# Mutating a minibinder against a DUF6966 domain

The binder covers a mostly helical face of a DUF6966 domain-containing protein from Burkholderiaceae, where hydrophobic side chains lie among charged and polar ones.

Target sequence: MASVKEICSVLIRMSGLLLFCDLEDWACVLIQFANRVEEGCPVVRAEILRLFGGMGSLNDLVLHKDGHVLNDENEVFDALRERLYELIRDQLTLDSENR

Starting binder, 87 residues: MNLIRLIKILIKKFEKFLEKNPDLSEENYEELLEEFLEFLGKIAKKFIEEDEEGTEEEKQQLLEEVMEETRRRIGRMFRRRRRRRRR

A model of the two together, with the target as the first chain:
């Protein structure tokens, strides 16, 4: 079952990797989502889910530093991205049950 | 040394990022700091393995000193954020 703490943790970990791989704008976006999740913003889950769709989205990101792809960091980022999707999907399912 | 310069650049980047996100909670800040220190550790390990100057012991000691300085700088910044939020 998804929790606010776990969603925030995943967002923060992804943000850190993005920041240190020179994707600062994306890092700020994820920090803002983490803040809004903590505040209980009801629309934030749908907005996060939209990050996984479309060109130029979260799915298109590859982490590199100084022109080199960072294999280990990308493996971690990919796992976090998949986990975030699962957590958000599960949260939206719970919302449907409450409607 | 290239490692020291790189670490200082990364510390400055982290400091600027924290300034752009003043509403970051203490919990999220602590987790972000852990990710930053882990990232620095990985970078330093690679530099130590690739740099043939200095002994492994000297490189490790330098890393520890720089990372401790990093923690102190970021800690001061975070304490200033806490005072500002309380006021």
């Amino acid at each position: 079952m998804a929790s606010v703490k776990e969603i925030c943790s995943v967002l923060i970990r992804m943000s850190g990797l993005l920041l240190f791989c020179d994707l600062e704008d994306w890092a700020c976006v994820l920090i803002q989502f983490a803040n809004r999740v903590e505040e209980g913003c009801p629309v934030v889950r749908a907005e996060i889910l939209r990050l996984f769709g479309g060109m130029g989205s979260l799915n298109d990101l590859v982490l590199h530093k100084d022109g080199h792809v960072l294999n280990d960091e990308n493996e971690v980022f990919d796992a976090l991205r998949e986990r975030l999707y699962e957590l958000i999907r599960d949260q939206l399912t719970l919302d449907s049950e409450n409607r | 040394m290239n490692l020291i310069r790189l670490i200082k650049i990364l510390i400055k980047k982290f400091e600027k990022f924290l300034e752009k996100n003043p509403d970051l909670s203490e919990e999220n800040y602590e987790e972000l700091l852990e990710e930053f220190l882990e990232f620095l550790g990985k970078i330093a390990k690679k530099f130590i393995e690739e740099d043939e100057e200095g002994t492994e012991e000297e490189k490790q000691q330098l890393l520890e000193e720089v990372m401790e300085e990093t923690r102190r700088r970021i800690g001061r910044m975070f304490r200033r954020r806490r005072r500002r939020r309380r006021r």

Every structure and binding effect here is computed by a model, not measured. Mutations are always in the binder, and each round is compared with the template, the best design so far.

## Round 1: Phe17Ile, Glu31Phe, Phe36Tyr, Phe39Gly

How does predicted binding shift, if at all? It hardly shifts, so the template stays.

In helix 1, Ile17 loses target Ala27 and Ile31. In helix 2, Gly39 nearly lets go of target Phe20, Phe31 drops a hydrogen bond to target Ser9, and Tyr36 adds target Leu19. Gains and losses may cancel.

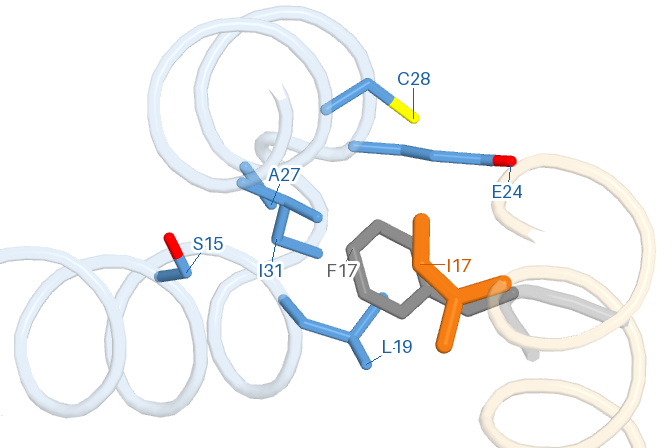
Phe17Ile near target Leu19, Cys28 and Ile31, with the old side chain gray, the new orange and target residues blue. In every panel, a dashed line is a polar contact in that particular model; the text goes by what most predictions agree on, which may be fewer bonds.

## Round 2: Phe17Arg, Glu35Leu

Good idea or bad idea? Bad idea; predicted binding drops.

The model cannot place this variant reliably. Arginine probably suits the hydrophobic patch under Phe17 poorly, and leucine cannot keep Glu35's salt bridge to target Arg13.

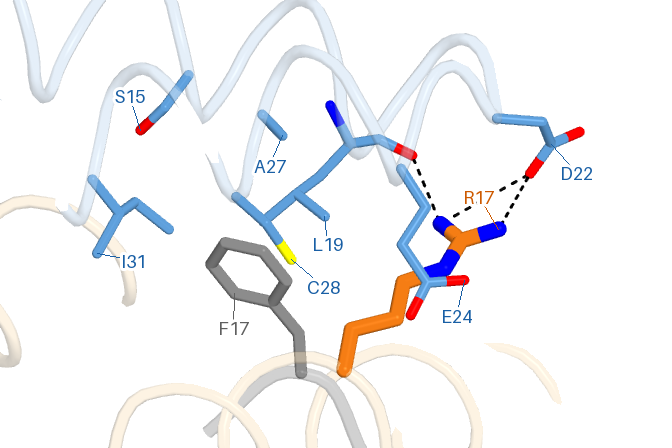
Phe17Arg with target Leu19, Ala27, Cys28 and Ile31.

## Round 3: Leu24Ser, Glu35Gln

Is this pair bad news? Yes, predicted binding falls sharply.

No trustworthy pose emerges. The template's loop residue Leu24 rests on target Ile31, so serine may remove useful packing, while glutamine lacks the charge that pairs with target Arg13.

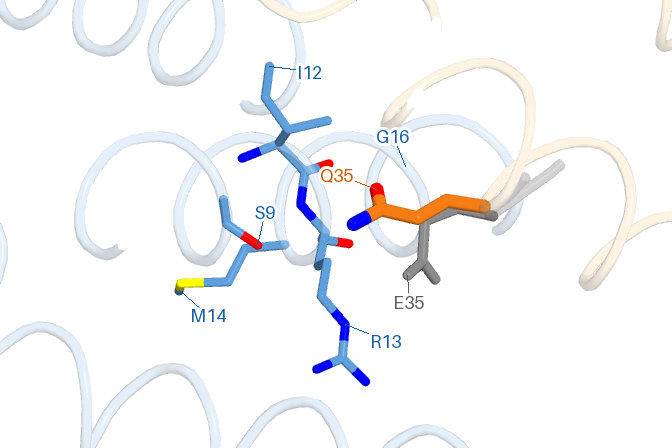
Glu35Gln laid onto the earlier design's pose, near target Ile12, Arg13 and Gly16.

## Round 4: Leu10Asp, Asp23Asn

Which way does predicted binding move? Upward, making this the template.

Leu10 had no lasting contact, whereas Asp10 forms a salt bridge with target Lys65. That plausibly outweighs the hydrogen bond to target Asn35 lost at loop position 23.

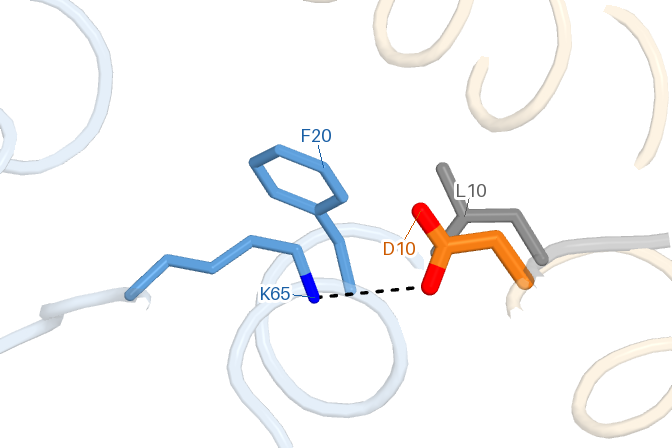
Leu10Asp with target Phe20 and Lys65.

## Round 5: Asn23Gly, Glu35Ile

Good move or bad? Neither, really; predicted binding holds steady, and the template stands.

Position 23 only grazes target Asn35 either way. Ile35 loses the salt bridge but still lies against target Arg13 and Gly16, suggesting that the charge is dispensable here.

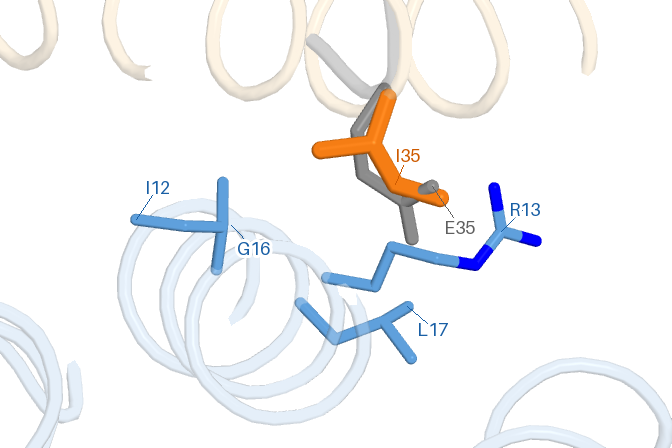
Glu35Ile with target Arg13 and Gly16.

## Round 6: Leu32Ile, Glu35Lys

Do these spell trouble? Yes, predicted binding is far weaker.

The pose is uncertain. Lys35 may repel target Arg13, and isoleucine's branching may disturb the fit Leu32 had against target Ile12.

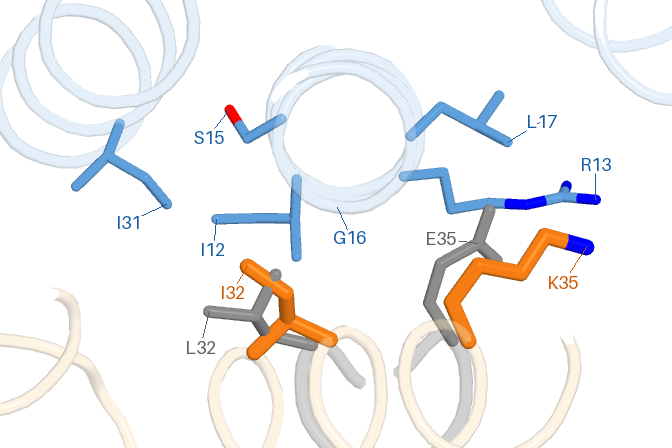
Leu32Ile and Glu35Lys with target Ile12, Arg13 and Gly16.

## Round 7: Ser25Ile, Phe39Ser

Does predicted binding shift? It shifts downward.

Ile25 cannot make the loop's hydrogen bond to target Glu38, and binder Asn28 loses its bond there too. Ser39 keeps target Phe20 but not Lys65. Since glycine was tolerated at 39 in round 1, the loop may matter more.

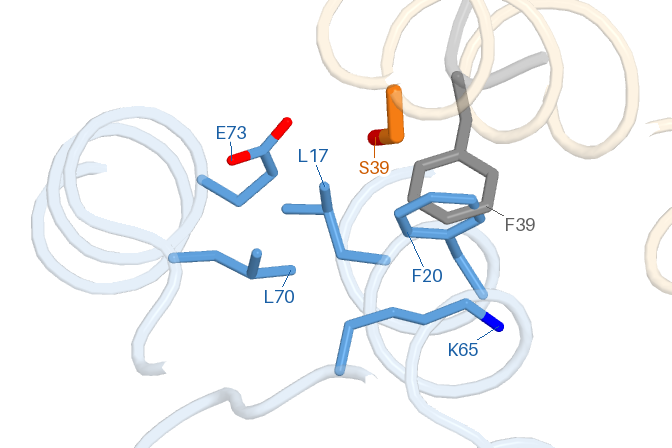
Phe39Ser with target Phe20 and Lys65.

## Round 8: Phe39Leu, Ile43Phe

Good idea or bad? Good idea; predicted affinity rises, and both enter the template.

The ring moves one turn along helix 2. Phe43 keeps target Phe20 and Lys65 and adds Leu70, while Leu39 trades target Lys65 for Leu17 and Glu73. Together they seem to cover this largely hydrophobic area better.

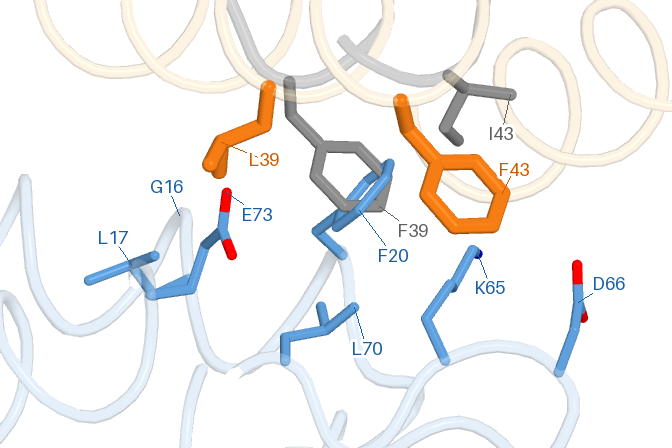
Phe39Leu and Ile43Phe with target Leu17, Phe20, Lys65 and Leu70.

## Round 9: Asp10Leu, Asn23Asp, Leu39Lys, Phe43Ile

Is this set bad news? Yes, the model expects much weaker binding.

Three mutations restore starting residues. The salt bridge to target Lys65 disappears, and Ile43 holds only target Phe20. Lys39 puts a charge beside target Leu17 and Phe20, probably adding to the cost.

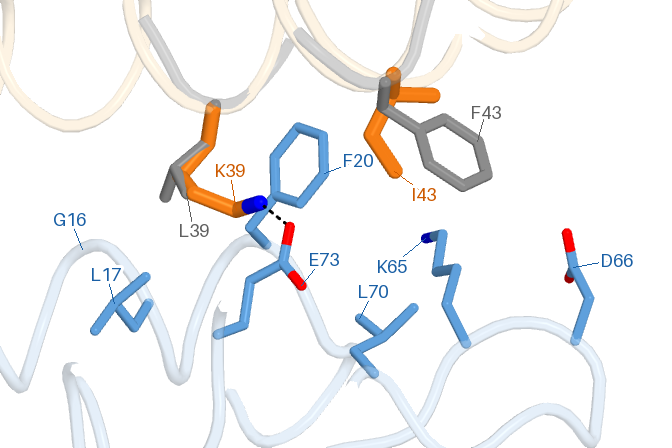
Leu39Lys and Phe43Ile with target Leu17, Phe20, Lys65 and Leu70.

## Round 10: Lys12Asn, Glu31Lys, Leu39Ile, Phe43Ile

How does computed binding respond? It declines.

Position 12 stays off the interface. Lys31 loses target Ser9, Ile39 loses target Glu73, and Ile43 again gives up target Lys65 and Leu70. Any of these losses could contribute.

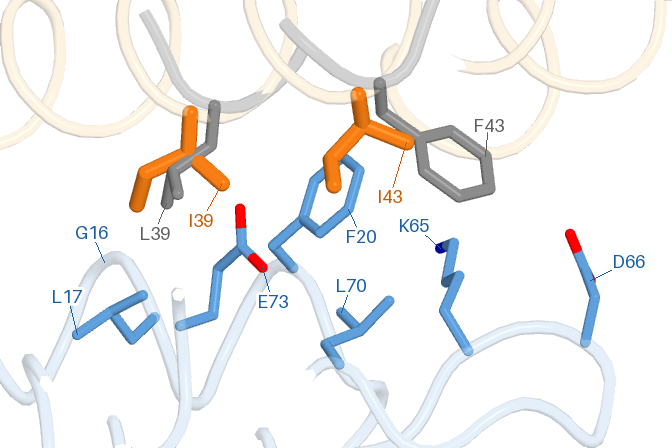
Leu39Ile and Phe43Ile with target Phe20, Lys65, Leu70 and Glu73.

## Round 11: Asp10Arg, Phe17Tyr, Glu35Ala, Phe36Pro

Good plan or bad? Bad; predicted binding plunges.

Without a dependable pose, the cause is uncertain. Arg10 may repel target Lys65, Ala35 cannot pair with target Arg13, and proline could kink helix 2 where Phe36 meets target Leu19 and Phe20.

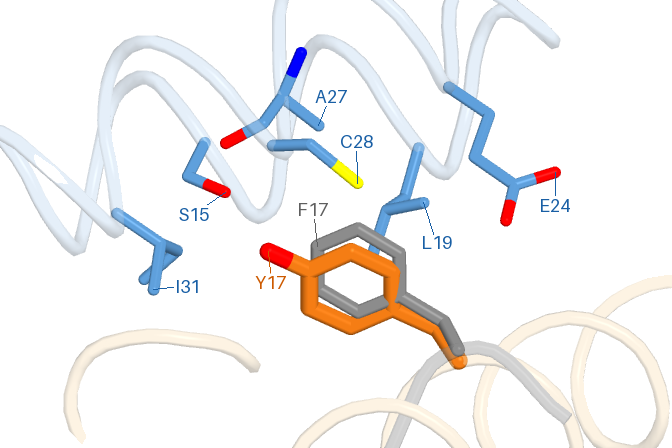
Phe17Tyr with target Ser15, Leu19 and Ile31.

## Round 12: Phe17Tyr, Phe43Tyr

Are two tyrosines bad news? No, neither good nor bad for predicted binding; the template is unchanged.

Both rings keep most of their packing. Tyr17 hydrogen-bonds to target Ser15 and the backbone of Ala27 and Cys28, and Tyr43 to target Asp66. These bonds may merely repay the hydroxyls' lost contact with water. Tyr17 alone thus seems unlikely to explain round 11.

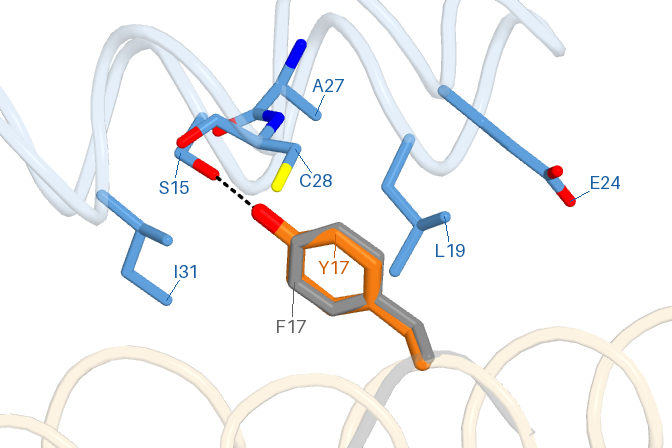
Phe17Tyr with target Ser15, Ala27 and Cys28.

## Round 13: Phe14Ile, Leu24Thr

Is there a shift in predicted binding? Not appreciably, so neither is kept.

Ile14 loses target Leu19. Thr24 retains target Ile31 and adds a hydrogen bond to target Asn35, perhaps compensating.

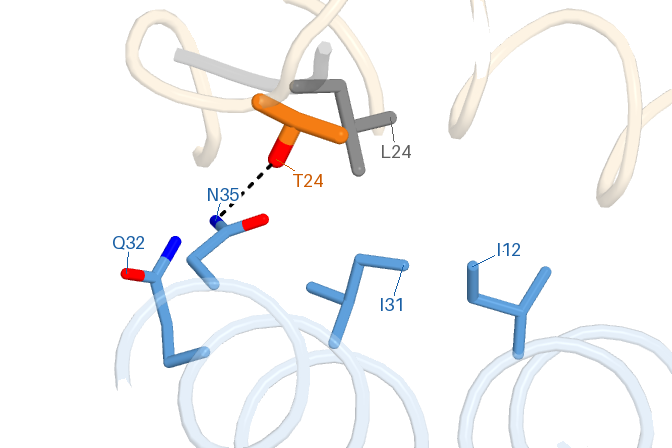
Leu24Thr with target Ile31 and Asn35.

## Round 14: Asn28Asp, Glu31Lys

Helpful or harmful? Harmful; predicted binding drops.

In helix 2, Asp28 replaces a hydrogen bond to target Glu38 with a like-charge neighbor, probably a repulsive one. Lys31 still hydrogen-bonds to target Ser9 but no longer packs against it.

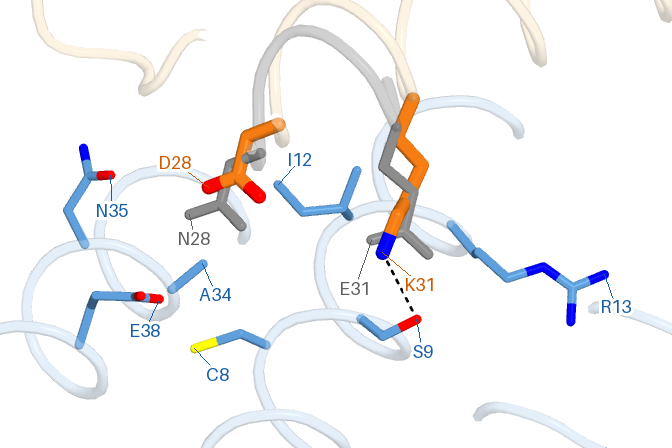
Asn28Asp and Glu31Lys with target Ser9, Ile12 and Glu38.

## Round 15: Asn28Leu, Leu32Tyr, Leu39Ile, Phe47Tyr

Is this bad news? No, it's good news for predicted binding, and all four join the template.

Tyr32 extends from target Ile12 and Ser15 to Gly16 and Ile31, hydrogen-bonding to Ser15 and the backbone of Ser15 and Gly16. Glycine's missing side chain likely leaves room for the ring. Leu28 swaps its hydrogen bond for packing against target Ala34 and Glu38. Ile39 exchanges target Glu73 for Gly16, and Tyr47 makes no lasting contact. No single mutation can claim the gain.

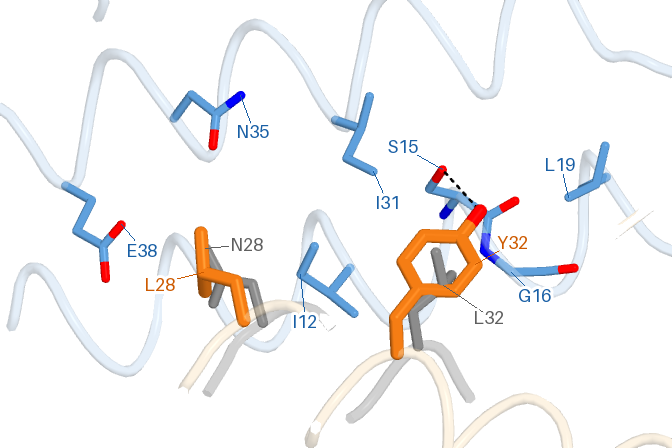
Leu32Tyr and Asn28Leu with target Ile12, Ser15, Gly16 and Glu38.

## Round 16: Glu31Phe, Arg87Gln

Where does predicted binding go? Up, giving a new template.

Phe31 gives up the hydrogen bond to target Ser9 but spreads across target Ser9, Ile12 and Arg13. Position 87 stays clear of the target, so the ring is the likelier cause, although it brought no net gain among round 1's mutations.

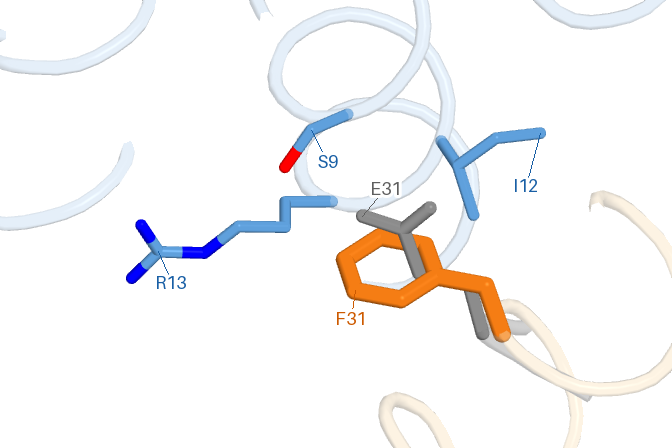
Glu31Phe with target Ser9, Ile12 and Arg13.

## Round 17: Phe31Ile, Tyr32His

Good idea or bad? Bad idea; predicted binding falls steeply.

Ile31 no longer reaches target Arg13. His32 keeps a hydrogen bond to target Ser15 but loses Gly16 and both backbone bonds. The smaller side chains apparently cannot span this surface.

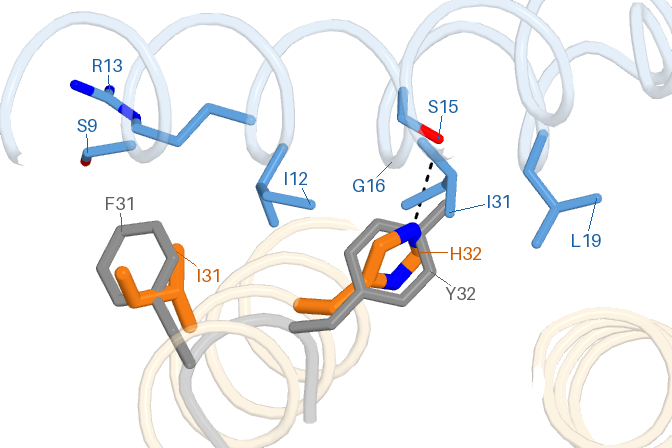
Tyr32His and Phe31Ile with target Arg13, Ser15 and Gly16.

## The final design

Round 16 gives the best design, with a confidently modelled interface and far stronger predicted binding than the start. It carries Leu10Asp, Asp23Asn, Asn28Leu, Glu31Phe, Leu32Tyr, Phe39Ile, Ile43Phe, Phe47Tyr and Arg87Gln.

Final sequence: MNLIRLIKIDIKKFEKFLEKNPNLSEELYEFYLEEFLEILGKFAKKYIEEDEEGTEEEKQQLLEEVMEETRRRIGRMFRRRRRRRRQ

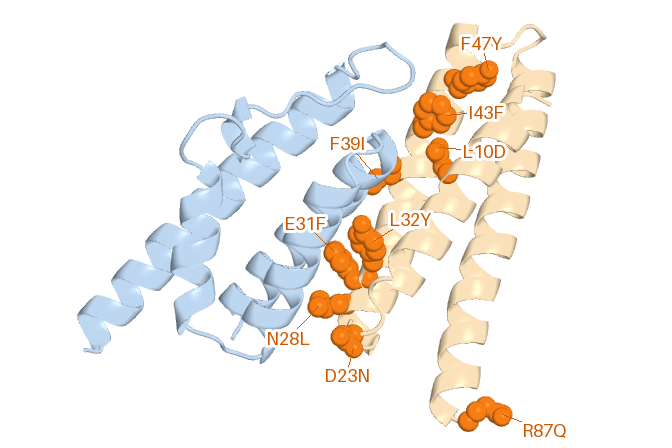
The final complex, target pale blue and binder pale orange, with side chains that differ from the start as orange spheres.

## What this target wants

The predictions favor broad hydrophobic coverage. Binder Phe31 and Tyr32 cover the target helix from Ser9 to Gly16, with tyrosine also bonding to its backbone and Leu28 packing nearby. Position 17 suits phenylalanine or tyrosine over target Leu19, Cys28 and Ile31. Around target Phe20, the model favors Phe36, leucine or isoleucine at 39, and a ring at 43.

At the edges, it favors Asp10 facing target Lys65, Ser25 bonding to target Glu38, and leucine or threonine at 24. Opposite target Arg13, position 35 accepts glutamate or isoleucine.

Though tested only in combination, the changes to avoid appear to be like charges facing target Arg13, Glu38 or Lys65, positive charges at binder positions 17, 31 and 39, proline within helix 2, and shrinking the rings at 31, 32 and 43.